# An antibody Fv against a PIN domain nuclease

The target is a PIN domain nuclease from a toxin-antitoxin system of Pseudomonadota.

Target (residues unprefixed): MSEVLLDTCAVIWTGGGSEISDAARDRLNEARLGGERTHVSPFTAWELGILVSRGRLRLTRAPADWFEDYVARGEMSLAPLSARILAESSQLPGEPPGDPADRVIIATARSENLTIVTRDRLILRYAAEGHVRAMAC

Starting Fv (heavy chain H: and light chain L:, each numbered sequentially): VH: QVQLVQSGAEVKKPGASVKVSCKAFGYTFTNYGIHWVRQAPGQGLEWVGWINPKSGRTRYAQKFQGRVTMTRDTSISTAYMELSRLRSDDTAVYYCARQNPSRSAVLASWGQGTMVTVSS VL: DIQMTQSPSSVSASVGDRVTIACQASQYVVIFLNWYQQRPGKAPQLLIYKASNLESGVPSRFSGSGSGTDFTLTINSLQPEDFATYYCQQYLYPELTFGGGTKLEIK

Computed backbone of the complex, before any changes:
């Protein structure tokens, strides 16, 4: 299994202390013990901000500060977010999710050879087509 | 006491390959990532890549992708770096370094370095 | 991709002086920056991690500060053993990058 990338939902759940699956917890713990960093996307910071501005999420700090604190405390690694990754998110093979944020996370995982940790049923279904790796949390 | 002991100096011709070893002592080898960093004579430090000794997962600097392979043998607590299609500008001291899990990508323990000279 | 620029490339100073070395990242790295000391003929040694934290055993005359893109290593009351080259290194991104180094020469 390749290194892992958390989607925005996984960041919110783990940042809020919510229960995740035993498999996801074990995989994340294995990474930390081996000195392997878990990846997050800068795009997640944007999604957090949009959710807050629309009243769909409440954070204890401004979204940028919250995200930076999450990354620092979890000793996360920041996956690249390039123009190439963004452009490729609109050109995904097969039957990808329609949501732009899901597409960006998928394109990031494909480019950086990462396994997405997610609860998003559409991402998990797309992974079953074999175009990206994902695991449920 | 943590110690990383590297293999001896190598002299190679352009086009050859070199494999440097890094043997770990004083800790549980599989619990800590191993990084490789090189330094050309009179130059700065350059990250080559990293290996997770437990899983064997690796990540390489883009510059070395396709020319470097990092492996390990957990039975003898040893990490390896192999660099192929050597050029004269690959002449450098190659270091292995162990990271701390609680402070990932913080390189607190370093090997003594292995000089690799590439000349015709 | 991310570049780390150190300045000055070299500096000469006397024992007892205060020396300041700068490191600038081409992209925002939060506080994910380390400082290393390398004495001639030796492997690098960690001095500072996470921008401002002293590694165990490092003298208190060393300090680090900064965040984002601009970072500083300060040596108060320079000692003869501080003759070395100093490197910054970012680790926010998966590919680690080092600064070009600052050589400190004792007059």
């Amino acid at each position: 299994m390749s290194e892992v990338l958390l989607d925005t939902c996984a960041v919110i759940w783990t940042g809020g202390g919510s229960e995740i699956s035993d498999a996801a917890r074990d995989r994340l713990n294995e990474a930390r013990l081996g000195g392997e960093r878990t990846h997050v996307s800068p795009f997640t910071a944007w999604e957090l901000g949009i959710l807050v501005s629309r009243g769909r999420l409440r954070l204890t700090r401004a979204p940028a500060d919250w995200f930076e604190d999450y990354v620092a405390r979890g000793e996360m690694s920041l996956a690249p977010l390039s123009a190439r990754i963004l452009a490729e998110s609109s050109q995904l093979p097969g039957e990808p999710p329609g949501d732009p944020a899901d597409r960006v996370i998928i394109a990031t995982a494909r480019s950086e050879n990462l396994t997405i940790v997610t609860r998003d049923r559409l991402i998990l279904r797309y992974a079953a087509e074999g175009h990206v790796r994902a695991m449920a949390c | 006491q943590v110690q990383l002991v590297q293999s001896g100096a190598e002299v190679k011709k352009p086009g050859a390959s070199v494999k440097v070893s890094c043997k770990a002592f004083g800790y549980t080898f599989t619990n800590y990532g191993i990084h490789w960093v090189r330094q050309a004579p009179g130059q700065g430090l350059e990250w080559v890549g990293w290996i997770n000794p437990k899983s064997g997962r690796t990540r390489y600097a883009q510059k070395f992708q396709g020319r470097v392979t990092m492996t390990r043998d957990t039975s003898i607590s040893t990490a390896y770096m192999e660099l192929s299609r050597l050029r004269s500008d690959d002449t450098a001291v190659y270091y292995c370094a162990r990271q701390n899990p609680s402070r990932s990508a913080v390189l607190a323990s370093w090997g003594q370095g292995t000089m690799v000279t590439v000349s015709s | 991709d991310i570049q780390m620029t150190q300045s000055p490339s070299s500096v000469s100073a006397s024992v007892g002086d205060r020396v300041t070395i700068a490191c600038q990242a081409s992209q925002y790295v939060v506080i994910f920056l380390n400082w290393y000391q390398q004495r001639p003929g030796k492997a690098p040694q960690l001095l500072i991690y996470k921008a401002s934290n002293l590694e165990s055993g490092v003298p208190s005359r060393f300090s680090g500060s900064g965040s984002g893109t601009d970072f500083t290593l300060t040596i108060n009351s320079l000692q003869p053993e501080d003759f070395a080259t100093y490197y910054c290194q970012q680790y926010l991104y998966p590919e680690l990058t080092f600064g070009g180094g600052t050589k400190l020469e004792i007059k």

All structures and outcomes here come from computation, and none has been measured.

## Candidate 1

With H:Ser104Thr and L:Phe32Lys, the Fv is expected to be a stronger binder. H:Thr104 retains serine's contact with Arg37, adds packing against Gly35 and Glu75, and hydrogen-bonds to Glu75. L:Lys32 lies against Val71 and Ala72, as phenylalanine does, but also bonds to the backbones of Val71, Gly74 and Met76. These additions apparently outweigh losses that include the salt bridge from H:Arg59 to Glu112. This candidate becomes the current lead.

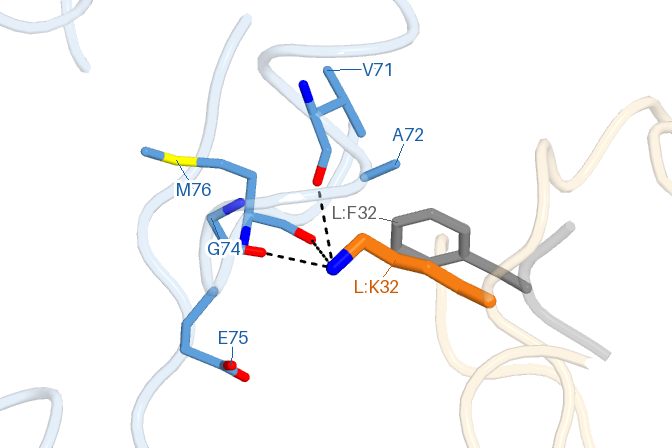
L:Phe32Lys beside Val71, Ala72, Gly74 and Met76, with the old side chain gray, the new one orange and target residues blue. In every panel, a dashed line is a polar contact in that particular model; only those that persist from model to model count as bonds in the text.

## Candidate 2

H:Gly33Thr with L:Pro94Gln is computed to be highly unfavorable. In the current lead, H:Gly33 grazes Gly34 and Gly35, while L:Pro94 rests against His39 and bonds through its backbone to Arg37. Added bulk or a loosened loop could be responsible, but the model cannot place the candidate reliably.

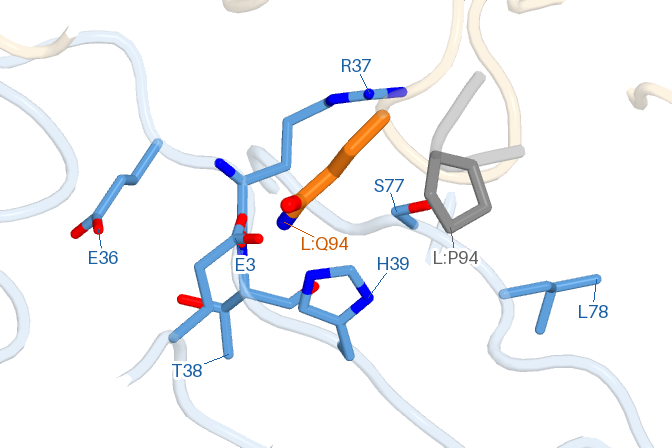
L:Pro94Gln, overlaid on the earlier design's pose, near Arg37, His39 and Ser77.

## Candidate 3

Combining H:Arg59Trp, H:Gln99Leu and L:Leu92Thr makes the modelled interaction much weaker. Tryptophan cannot reproduce the salt bridge from H:Arg59 to Glu3, and threonine offers less nonpolar surface to Leu78. H:Gln99, which contacts Gly35, loses its amide. With no dependable structure, the cause remains open.

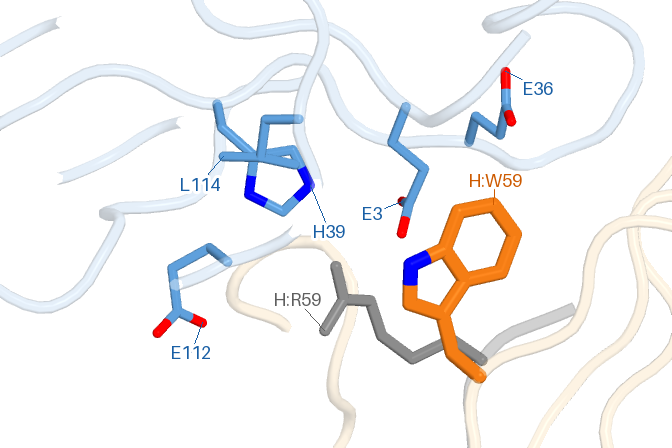
H:Arg59Trp, overlaid on the earlier design's pose, near Glu3, His39 and Glu112.

## Candidate 4

An Fv carrying H:Gly33Gln, H:Ala105Arg and L:Tyr91Asn is far less likely to bind, by the model. In the current lead, both H:Ala105 and the backbone of L:Tyr91 meet Arg37. A second arginine might repel it, and glutamine might crowd Gly34 and Gly35, although the binding geometry is uncertain.

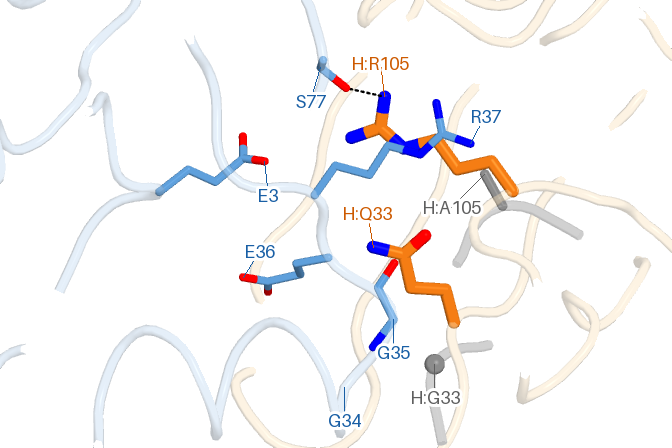
H:Ala105Arg and H:Gly33Gln with the target stretch from Gly34 to Arg37.

## Candidate 5

H:Gly33Asn, L:Val30Leu and L:Leu92Met are expected to give a much weaker binder. L:Val30 contacts Glu68 in the current lead, while L:Leu92 sits against Leu78 and makes backbone hydrogen bonds to Ser77 and Leu78. Flexible methionine may support that pairing less well, but no trustworthy complex emerges to check the idea.

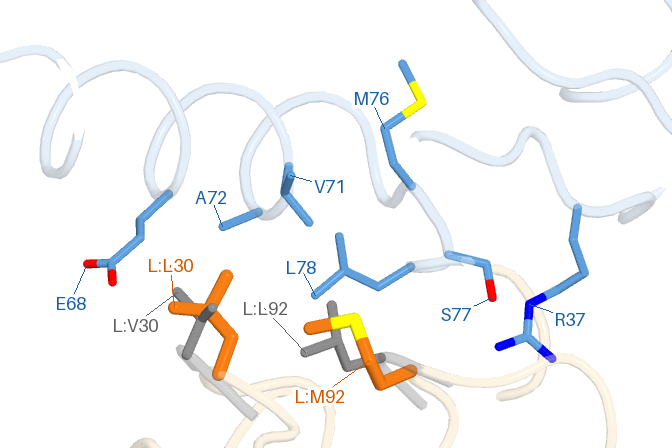
L:Leu92Met and L:Val30Leu near Glu68, Val71, Ser77 and Leu78.

## Candidate 6

The modelled interaction weakens sharply with L:Leu92Tyr and L:Pro94Glu. Both alter CDR-L3, whose backbone bonds to Arg37, Ser77 and Leu78. A bulky ring and the loss of proline's rigidity could distort this loop, though the model settles on no convincing arrangement.

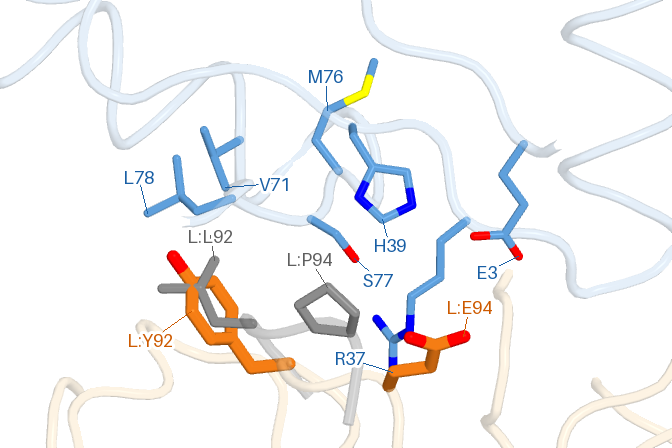
L:Leu92Tyr and L:Pro94Glu near Arg37, His39, Ser77 and Leu78.

## Candidate 7

Together, H:Tyr32Leu, H:Gln99Arg and H:Pro101Ser are computed to be unfavorable. H:Arg99 stays against Gly35 and gains a salt bridge to Glu75. However, H:Leu32 lacks tyrosine's backbone bond to Leu33, and L:Lys50 loses its bond to Ala72. Neither residue at H:101 steadily contacts the target, so any effect there may involve loop shape. Candidate 1 remains the current lead.

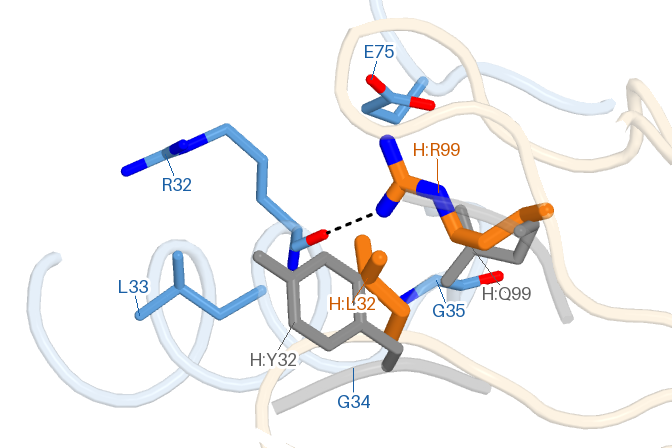
H:Gln99Arg and H:Tyr32Leu near Leu33, Gly35 and Glu75.

## Candidate 8

H:Arg57Asn, H:Ser102Gly and L:Lys32Leu make the Fv more likely to bind, by the model. H:Arg57 forms salt bridges with Glu30 and Glu36 but lies near the positive Arg27. Neutral asparagine hydrogen-bonds to Glu36 and the Met1 backbone, plausibly relieving repulsion. L:Leu32 trades lysine's contacts for packing against Glu75, and H:Gly102 only brushes Arg32. Nearby, H:Arg103 gains a salt bridge to Glu75, and H:Thr104 shifts its hydrogen bonding from Glu75 to Arg37. All three mutations pass into the current lead.

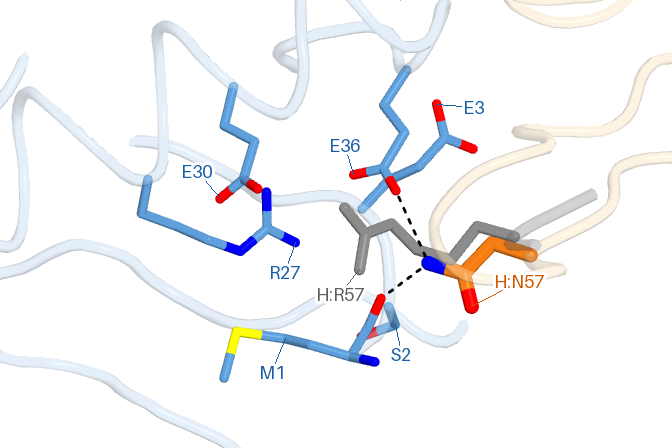
H:Arg57Asn among Met1, Arg27, Glu30 and Glu36.

## Candidate 9

A weaker binder is expected from H:Tyr32Lys with H:Ala105Gln. Lysine, like tyrosine, scarcely reaches Leu33 and Gly34. H:Gln105 meets Arg37 more fully than alanine does, but H:Thr104 loses both its packing and its hydrogen bond there. The longer side chain may displace a more useful neighbor.

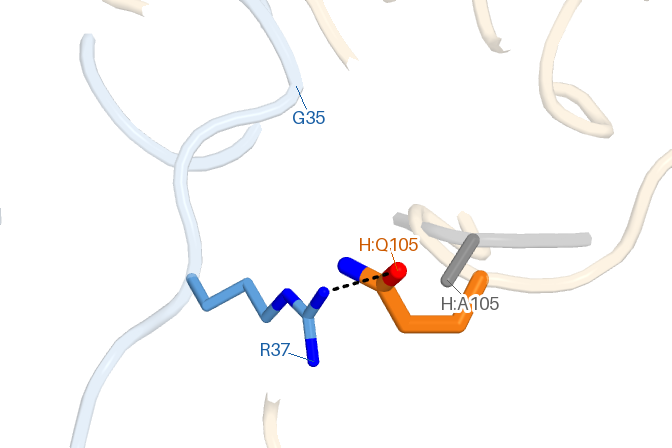
H:Ala105Gln beside Gly35 and Arg37.

## Candidate 10

L:Lys50Val and L:Leu92His greatly weaken the modelled interaction. The short valine loses lysine's contacts with Ala72 and Glu75. L:His92 makes a backbone bond to Arg37 but gives up the pairing with Ser77 and Leu78. CDR-L1 also loses packing against Glu68 and Ala72, suggesting a broader loosening of the light chain.

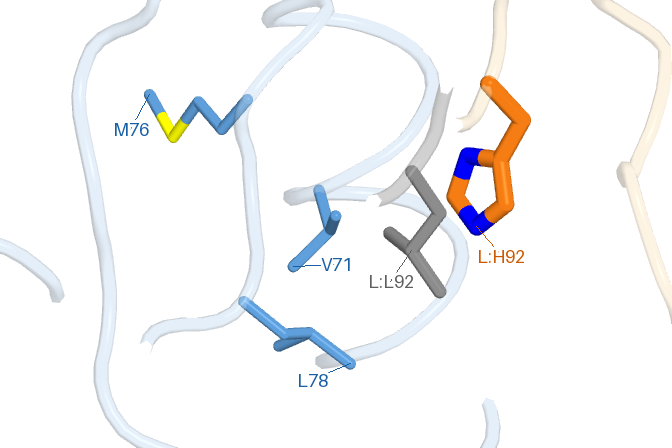
L:Leu92His near Val71, Met76 and Leu78.

## Candidate 11

With H:Gly33Ala and H:Asn52Arg, binding is less likely, by the model. Alanine gains a backbone bond to Gly34. H:Arg52 replaces asparagine's hydrogen bond to Glu36 with salt bridges to Glu30 and Glu36, but approaches Arg27, while H:Trp50 loses contact with Gly35. Repulsion like that proposed for H:Arg57 may offset the new bonds.

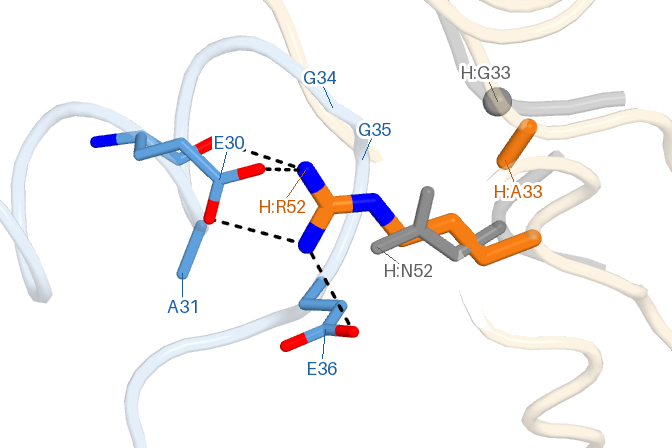
H:Asn52Arg and H:Gly33Ala near Glu30, Gly34, Gly35 and Glu36.

## Candidate 12

H:Gly102Ser, H:Thr104Ser and L:Val30Leu leave the modelled interaction essentially unchanged. H:Ser104 gives up threonine's contacts with Glu36 and Arg37 but bonds to the Gly35 backbone, and H:Ser102 has no lasting partner. L:Leu30 reaches Val71 as well as Glu68. Gains and losses may cancel, and candidate 8 remains the current lead.

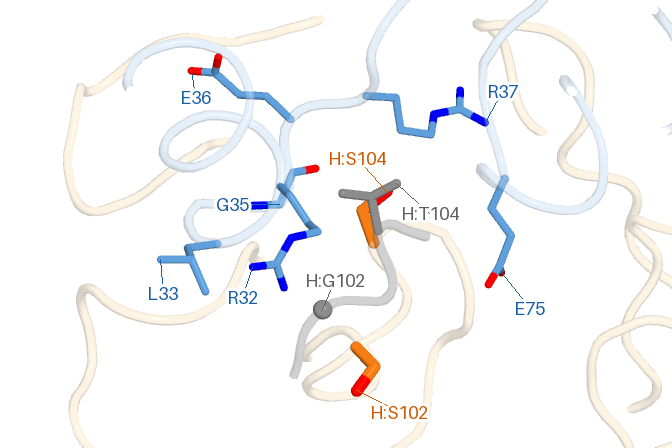
H:Thr104Ser and H:Gly102Ser near Arg32, Gly35, Glu36 and Arg37.

## Candidate 13

The combination of H:Arg103Tyr, H:Thr104Ser and L:Val29Ile is computed to be strongly unfavorable. Tyrosine still touches Glu75 but cannot form arginine's salt bridge, and L:Leu32, L:Lys50 and L:Tyr91 lose their packing there. H:Ser104 keeps only packing against Arg37, and neither residue at L:29 makes steady contact. Since candidate 12 tolerates the same serine, disruption around Glu75 seems the likelier cause.

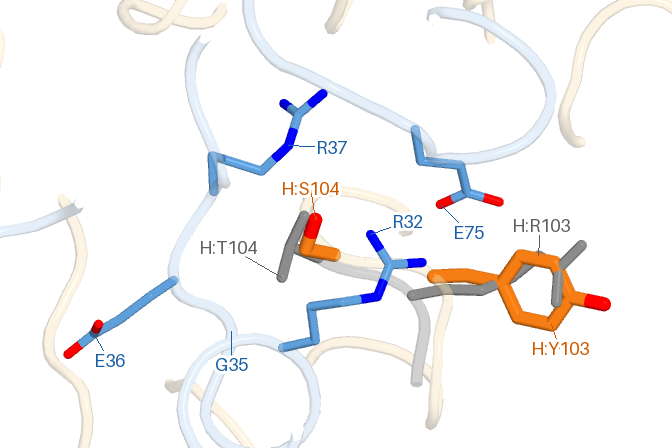
H:Thr104Ser and H:Arg103Tyr near Gly35, Arg37 and Glu75.

## Candidate 14

H:Tyr32His, L:Val30Ile and L:Glu95Gln strengthen the modelled interaction. Isoleucine extends valine's packing from Glu68 to Val71, one helical turn along, and L:Pro94 gains contact with Ser77. H:His32 remains at the fringe of Leu33 and Gly34, and neither residue at L:95 has a steady partner, so contacts do not explain any contribution from those two. This candidate becomes the current lead.

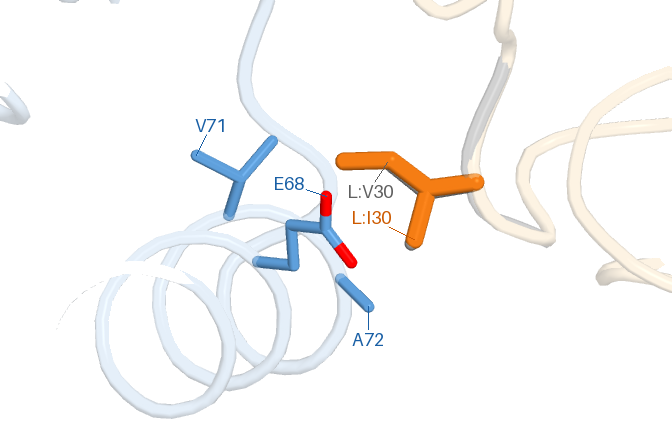
L:Val30Ile beside Glu68, Val71 and Ala72.

## Candidate 15

After H:Arg59His, H:Thr104Asn and L:Tyr91Asn, the Fv is expected to be a far weaker binder. The shorter histidine loses arginine's salt bridge to Glu3 and hydrogen bond to His39. H:Asn104 retains only packing against Arg37, while L:Asn91 loses tyrosine's contacts with Arg37 and Glu75. A new salt bridge from L:Lys50 to Glu75 apparently cannot compensate.

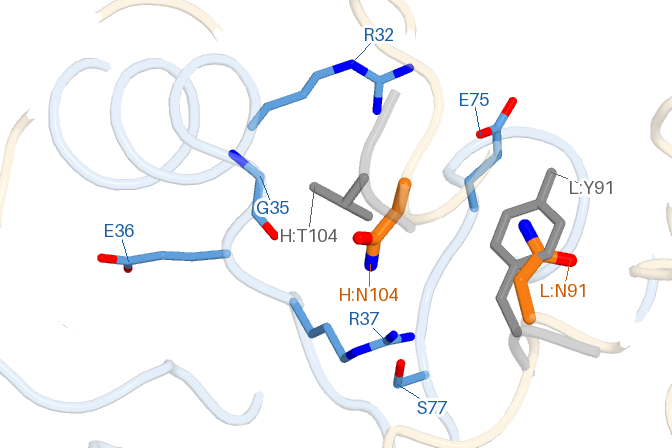
H:Thr104Asn and L:Tyr91Asn near Arg32, Gly35, Arg37 and Glu75.

## The resulting design

Candidate 14 is the best overall and is expected to be a much stronger binder than the starting Fv, with a confidently modelled interface. It carries H:Tyr32His, H:Arg57Asn, H:Ser102Gly, H:Ser104Thr, L:Val30Ile, L:Phe32Leu and L:Glu95Gln.

Final sequence: VH: QVQLVQSGAEVKKPGASVKVSCKAFGYTFTNHGIHWVRQAPGQGLEWVGWINPKSGNTRYAQKFQGRVTMTRDTSISTAYMELSRLRSDDTAVYYCARQNPGRTAVLASWGQGTMVTVSS VL: DIQMTQSPSSVSASVGDRVTIACQASQYVIILLNWYQQRPGKAPQLLIYKASNLESGVPSRFSGSGSGTDFTLTINSLQPEDFATYYCQQYLYPQLTFGGGTKLEIK

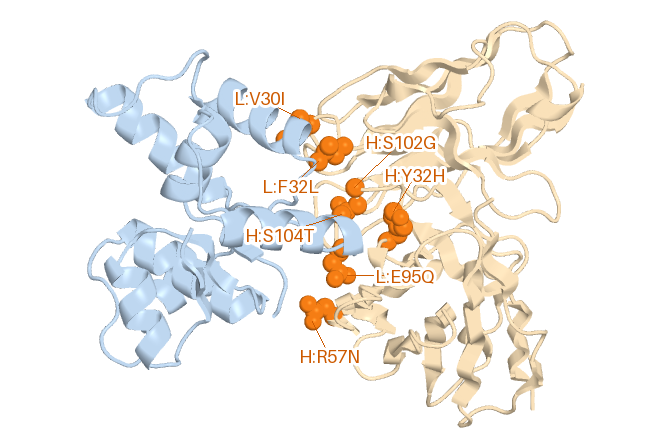
The final complex, with the target pale blue, the binder pale orange and side chains that differ from the start as orange spheres.

## What the predictions favor

Because every candidate combines mutations, preferences at single positions are inferences.

Around Glu36, the predictions favor neutral hydrogen-bonding side chains (H:Asn52, H:Ser55 and H:Asn57) beside the aromatic H:Trp50. Positive charge suits H:Arg59, facing Glu3, and H:Arg103, facing Glu75, where L:Lys50 and L:Tyr91 also gather. Threonine at H:104 offers Arg37 both packing and a hydrogen bond. Aliphatic side chains at L:30 to L:32 suit the surface from Glu68 to Glu75, although lysine at L:32 also appears in a favorable candidate. In CDR-L3, the model prefers L:Leu92 against Leu78 and L:Pro94 against His39.

The predictions argue against arginine near Arg27, long side chains at H:105 and substitutions for H:Gly33, L:Tyr91, L:Leu92 or L:Pro94. They favor preserving close packing and backbone hydrogen bonds over adding salt bridges at their expense.